# Fitting a minibinder to a BFD-like domain

How does a small protein grip a surface where greasy side chains lie among charged ones? Burying hydrocarbon is generally favorable, but taking a charge out of water is costly unless a partner awaits it. That is the problem posed by this BFD-like [2Fe-2S]-binding domain-containing protein from Veillonellaceae, whose site combines an N-terminal loop with neighboring helices and loops.

Target sequence: MEFENNQVPEAILDKLTKVCTCRSITRKTIKEAIFNGAHTFPAVKEATRAGTGACGGKGCGPRIVKLLAELKEQGRI

Starting 91-residue minibinder: SNLLRKVYVGLPLETSEEDLKELLEKLKSPYVKIRSFKTEYNYIFLVIGKEKDAKKAVEKVKKFAKDKGKYSVEEDYDKNGTILIKVELIN

Predicted structure:
């Protein structure tokens, strides 16, 4: 089965993507915190409660750090 | 001409290839256009059709999730009325 790459509108992707499944936190929520000034992982964690779930926050820490790095590299923060 | 609706169906990367192919086959019809995307976070199906056919696609996703038993479905909308369907694995 063949897939296209990176042609989904950013706003749609942000709402469809869960960064933290335990807390049900979407990419949209994480980005809102980042654009509101949470420019470090601890700040994002405090603002969104990401990575605080009983499931141990599987995968969400690295995803948030990567997103922060990408936005900084793009000059968006 | 008639207005078209968009349905974005998001599935986790953990979704098996079998389940992806099965859902895609159930969504196919002569009345919709389907595009498939893979992102670093999700598989995504975009279903485009008239209102009636877009709503049928939503019901097909819900039936698929119910029949498999291991998926939950969350329905949302964007500000333009595009339908967003999040399919997720139940713990």

All structures and binding outcomes here come from computational prediction, not from measurement. Every mutation is in the binder, and each mutant is compared with the parent sequence, meaning the best design so far.

## L24Q and S36A

Do L24Q and S36A reduce the binder's affinity for the target?

Result: No, predicted affinity increases. In the binder's first helix, Q24 lies against target M1, as leucine does. On its second strand, A36 retains serine's packing against target F3 and backbone hydrogen bond to target E4. Alanine may suit the phenyl ring better, but the unchanged contacts explain little, and neither mutation is tested alone. Both enter the parent sequence.

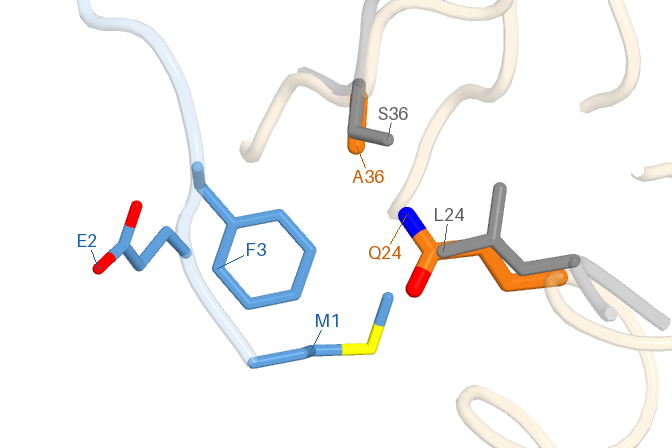
S36A and L24Q near target M1, E2 and F3, with old side chains gray, new ones orange and target residues blue. Dashes in these pictures mark polar contacts in a single prediction; the text follows the consensus of the predictions, so the two can differ.

## Y41Q

Is the Y41Q mutant a stronger binder?

Result: No, it is predicted to be weaker. From a binder loop, Y41 rests against target L13, T17 and R27 and hydrogen-bonds to R27. Glutamine keeps only T17, and binder N42 loses its hydrogen bond to that threonine. Polarity alone apparently cannot replace tyrosine's broad ring and reach.

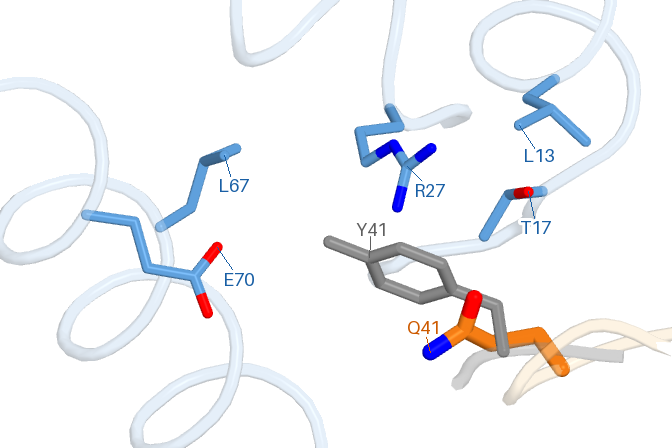
Y41Q with target L13, T17 and R27.

## F45W

Compared with the parent sequence, does F45W improve binding?

Result: No, predicted binding declines sharply. Either ring on the binder's third strand meets target M1, but with tryptophan, binder L20 loses touch with that methionine. The larger indole may crowd this spot, although the contacts hardly account for so large a drop.

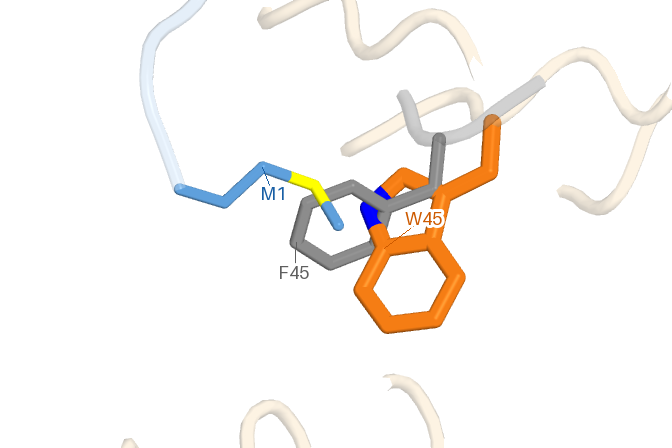
F45W beside target M1.

## R35K and Y41L

Do R35K and Y41L make the binder bind better?

Result: No, it binds worse in the prediction. On the binder's second strand, K35 still lies against target E4 but lacks arginine's salt bridge. L41 touches target T17 and R63, giving up L13 and R27, hydrogen bond included. Each mutation removes a polar interaction, so either could be responsible.

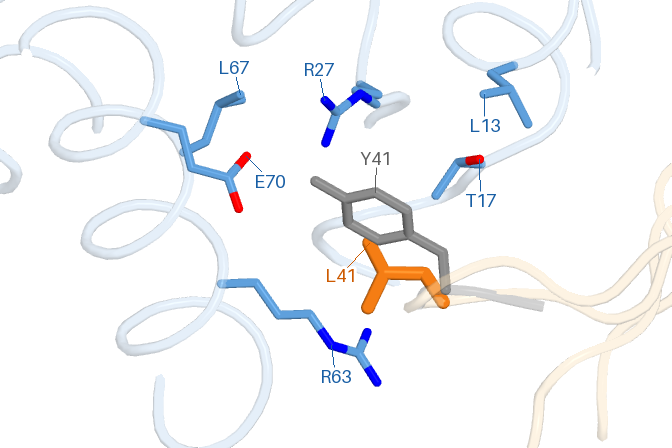
Y41L with target L13, T17, R27 and R63.

## A36M

Relative to the parent sequence, is A36M a tighter or a looser binder?

Result: Neither; predicted affinity roughly matches. Methionine keeps alanine's contacts with target F3 and E4 and also reaches target M1, while binder F45 loses M1. This looks like an even trade, and the parent sequence keeps alanine.

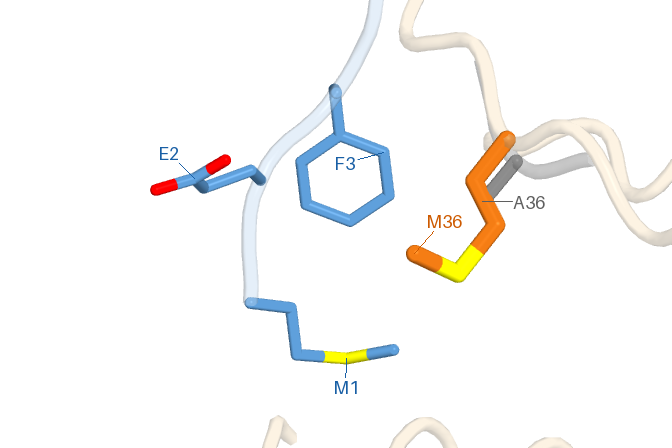
A36M near target M1, E2 and F3.

## Q24D and I85V

In which direction do Q24D and I85V push binding?

Result: Nowhere; predicted binding stays about level. Binder D24 still meets target M1, and position 85, on the fifth strand, only grazes target L16 with either side chain. Binder L20 loses M1, while binder T39 and Y41 pick up target N6 and R63, respectively. Both positions seem tolerant, but neither mutation is kept.

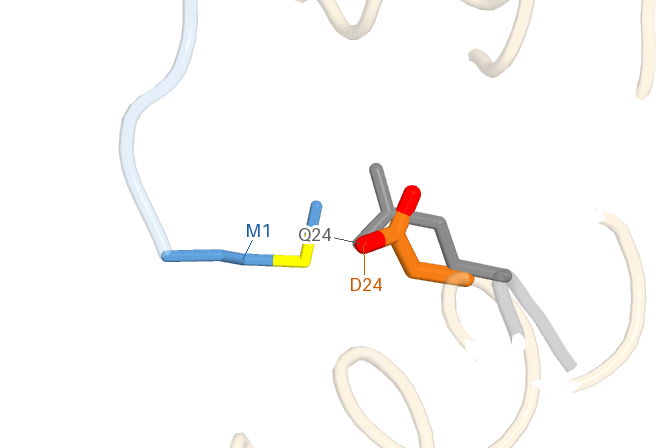
Q24D beside target M1.

## Y41I and E74D

Do Y41I and E74D reduce affinity for the target?

Result: Yes, predicted affinity falls steeply. Isoleucine retains target T17 but loses tyrosine's contacts with L13 and R27. On the binder's fourth strand, E74 forms a salt bridge with target K18, which the shorter aspartate scarcely reaches. Keeping a charge evidently need not keep its pairing, though the two mutations' costs cannot be separated.

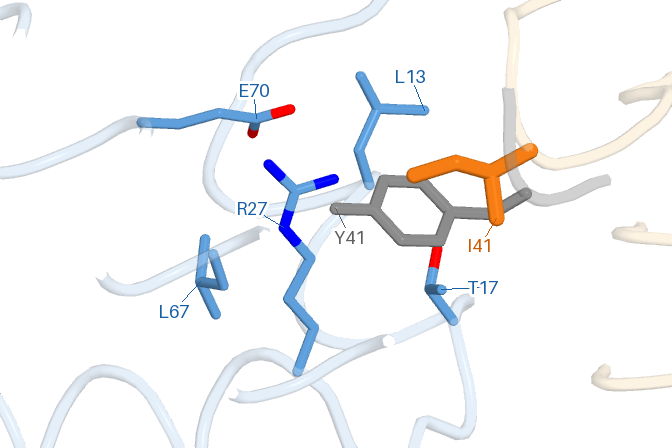
Y41I with target L13, T17 and R27.

## G10F and K86W

Is the mutant carrying G10F and K86W a stronger binder?

Result: No, it is predicted to be far weaker. In the parent sequence, first-strand G10 just brushes target L16, and fifth-strand K86 lies against target L16 and K18. The mutant cannot be placed reliably on the target, so its contacts are unknown. Two bulky rings may overfill the space or disturb the binder's sheet.

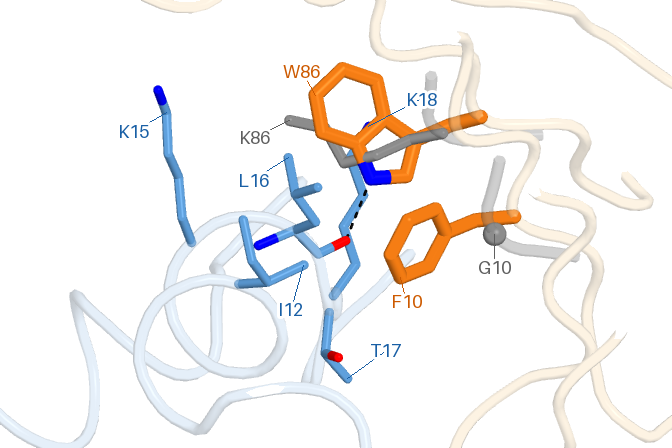
K86W and G10F near target K15, L16 and K18.

## F37V and D76N

Do F37V and D76N improve on the parent sequence's binding?

Result: No, computed binding declines greatly. On the binder's second strand, valine keeps phenylalanine's contact with target V8 but loses E4. On the fourth, neutral N76 gives up aspartate's salt bridge to target K15, and binder Y77 loses its backbone hydrogen bond to that lysine. Lost packing and lost polar anchoring could both contribute.

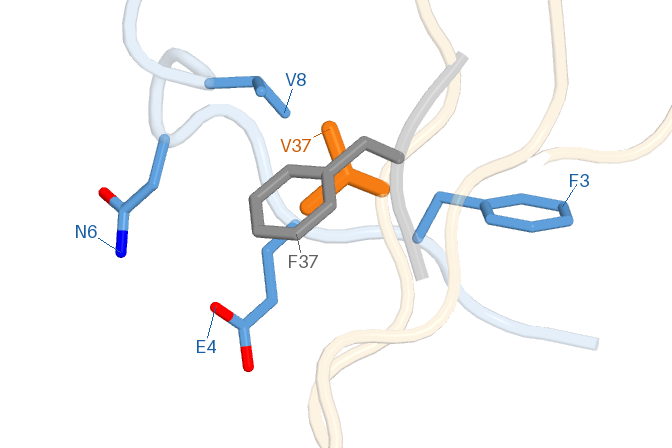
F37V with target F3, E4, N6 and V8.

## E88K

Does E88K make the binder bind better?

Result: No, predicted binding is worse. Binder E88, on the fifth strand, lies against target K18. Lysine puts a positive charge beside that positive side chain, so repulsion is the likely cause.

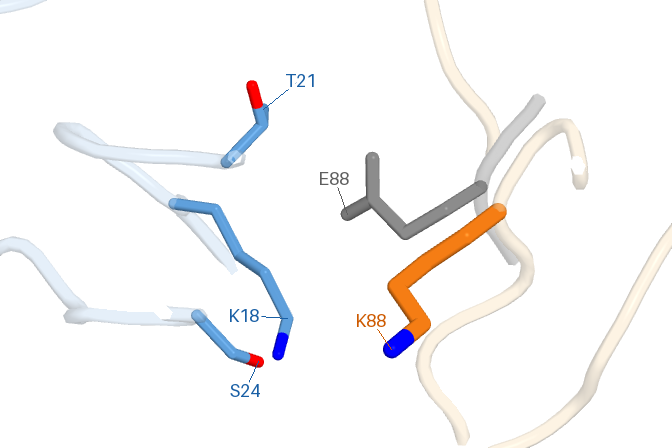
E88K near target K18, T21 and S24.

## E40M and E74V

Do E40M and E74V give a tighter or a looser binder?

Result: Looser, the prediction says. Binder loop residue E40 pairs with target K66, though it also sits near the like-charged target E70. Methionine merely rests against K66, and V74 loses glutamate's bridge to target K18. Binder E88 now pairs with K18, but this apparently fails to make up for removing both acids.

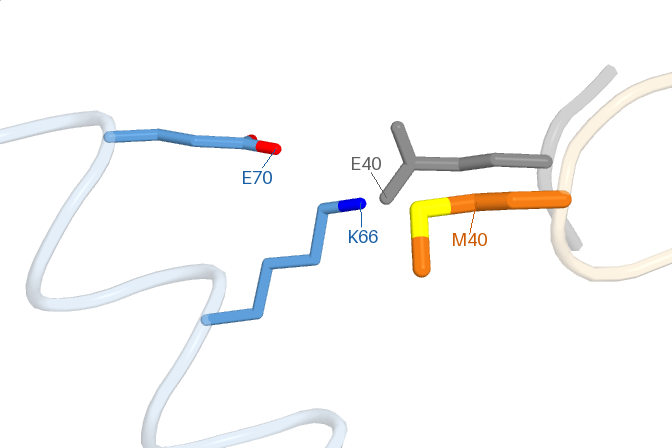
E40M with target K66 and E70.

## K21E

In which direction does K21E push binding?

Result: Nowhere much; predicted binding holds steady. Lysine and glutamate at this position in the binder's first helix both lie against target M1. Charge probably matters little against an uncharged side chain. The parent sequence keeps lysine.

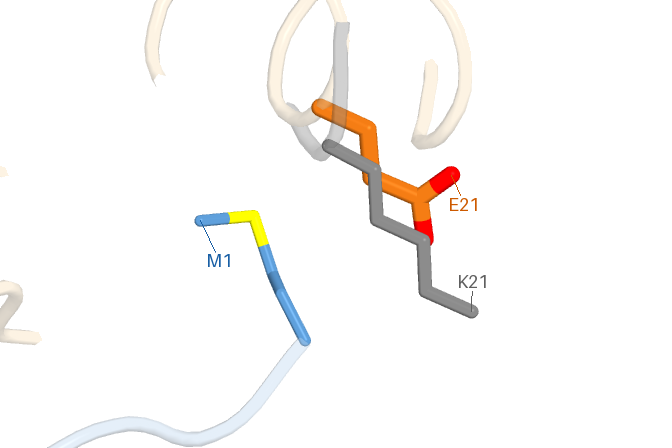
K21E beside target M1.

## K86I

Does K86I reduce the binder's affinity?

Result: No, predicted affinity rises. Isoleucine touches target L16 and K18, just as lysine does, but brings no positive charge. Binder E88 gains a salt bridge to K18, and binder Y8 gains contact with L16. A branched hydrocarbon plausibly suits the leucine and the strand while easing repulsion near K18. K86I joins the parent sequence.

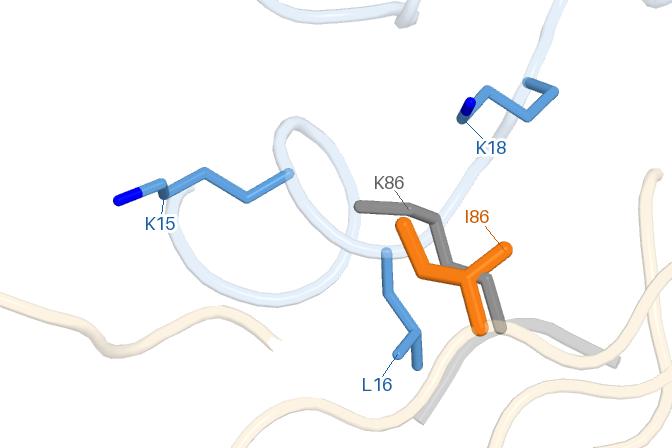
K86I with target K15, L16 and K18.

## F37Y and D78V

Is the mutant with F37Y and D78V a stronger binder?

Result: Yes, it is predicted to be stronger. Binder Y37 preserves the ring's contacts with target E4, N6 and V8 and adds Q7, while binder T39 gains target L13. On the fourth strand, V78 touches target I12 more lightly than aspartate does. The gain could come from the ring's longer reach or from removing a charge beside a greasy residue. Both mutations are carried forward.

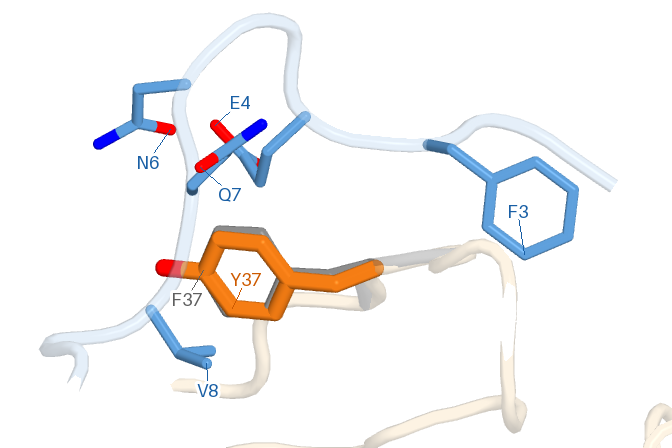
F37Y with target E4, N6, Q7 and V8.

## L20Q and E40V

Compared with the parent sequence, do L20Q and E40V improve binding?

Result: No, modelled binding declines. In the binder's first helix, Q20 only skims target M1, which leucine packs against, and binder Q24 loses M1 too. V40 has no lasting target contact, forfeiting the bridge to K66. Relief from target E70's like charge seems insufficient to offset these combined losses.

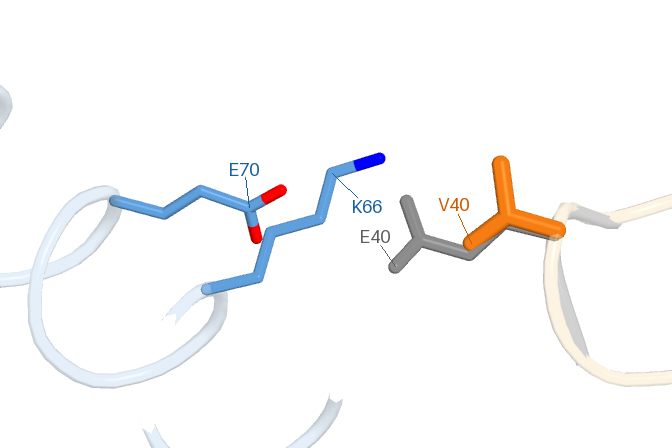
E40V near target K66 and E70.

## R35Y and A36V

Do R35Y and A36V make the binder bind better?

Result: No, it is expected to bind worse. Binder Y35 still lies against target E4, and V36 keeps target F3 and the backbone bond to E4. Binder F45 loses target M1, but that also happens with A36M at no evident cost. The contacts leave this decline unexplained, though losing a positive charge near E4 may matter.

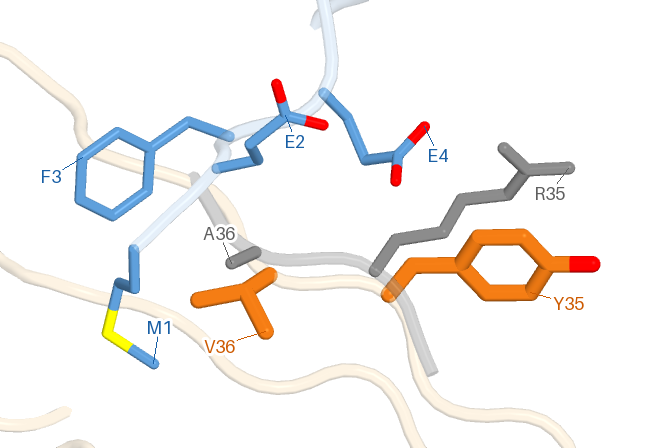
A36V and R35Y with target M1, F3 and E4.

## Y41F and E88R

Do Y41F and E88R give a tighter or a looser binder?

Result: Much looser, by prediction. Lacking the hydroxyl, binder F41 loses the hydrogen bond to target R27 and the packing against L13, R27 and R63, leaving only T17. Binder R88 turns a salt bridge with target K18 into a meeting of like charges, and binder E40 loses its bridge to target K66. The drop fits earlier results at both positions and cannot be assigned to one.

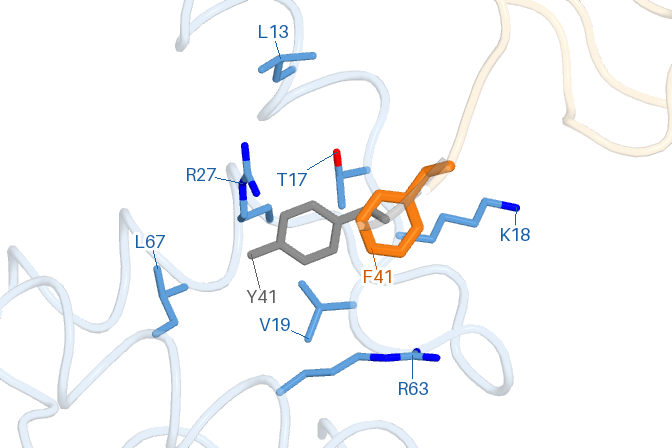
Y41F with target L13, T17, R27 and R63.

## L84K

In which direction does L84K push binding?

Result: Steeply downward, as computed. On the binder's fifth strand, L84 lies against target I12 and K15. Lysine trades I12 for L16, and binder Y77 loses its backbone hydrogen bond to K15. A positive charge probably fits poorly between hydrocarbon and another lysine.

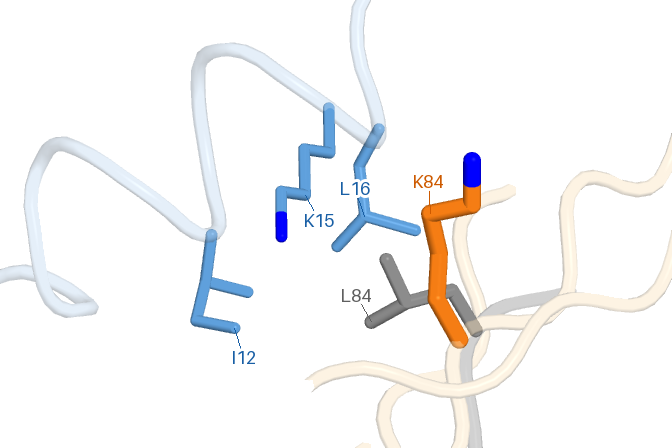
L84K with target I12, K15 and L16.

## Y8K

Does Y8K reduce affinity for the target?

Result: Yes, predicted affinity drops sharply. From the binder's first strand, Y8 covers target V8, I12 and L16. Lysine keeps only I12, and binder L84 shifts from I12 to L16. A slender, charged chain seems a poor cover for this hydrophobic patch.

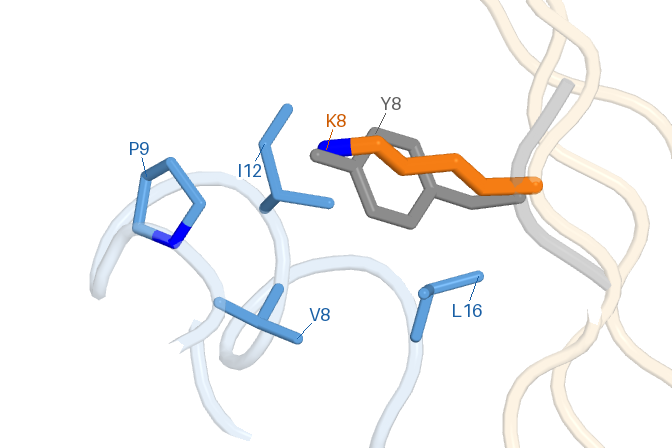
Y8K with target V8, I12 and L16.

## The best design and what the target wants

The best design carries L24Q, S36A, F37Y, D78V and K86I. It is predicted to bind far better than the starting sequence, with a confidently modelled interface.

Final sequence: SNLLRKVYVGLPLETSEEDLKELQEKLKSPYVKIRAYKTEYNYIFLVIGKEKDAKKAVEKVKKFAKDKGKYSVEEDYVKNGTILIIVELIN

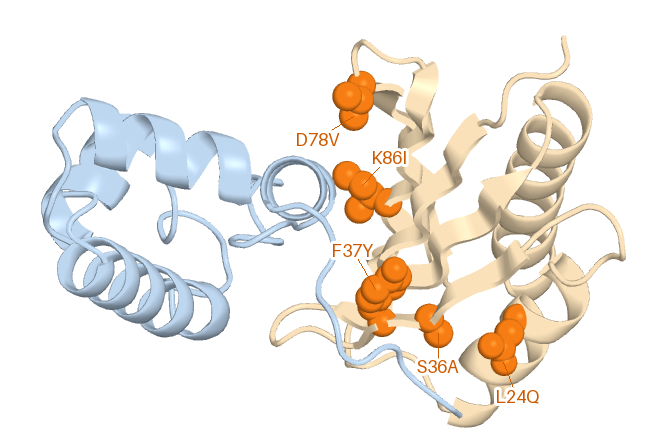
The final complex, with the target pale blue, the binder pale orange and side chains that differ from the start as orange spheres.

The predictions favor uncharged, largely hydrophobic cover for target V8, I12 and L16, supplied by binder Y8, Y37, I44, L84 and I86. Avoid lysine at 8, 84 and 86. They also favor tyrosine at binder position 41, where the ring packs broadly and the residue hydrogen-bonds to target R27; every mutant replacing it fares worse, though only Y41Q isolates the position.

Around that patch, the predictions favor acids facing the target's lysines: binder D76 for K15, E74 and E88 for K18, and E40 for K66. The evidence for 40, 74 and 76 comes from paired mutations. Avoid a positive charge at 88, and preserve the backbone hydrogen bond from binder Y77 to target K15.

Along the target's N-terminal loop, the favored arrangement keeps binder A36 backbone-bonded to E4, with R35 alongside and L20 and F45 against M1. Binder positions 21 and 24 appear tolerant and 36 accepts methionine, but tryptophan is best avoided at 45.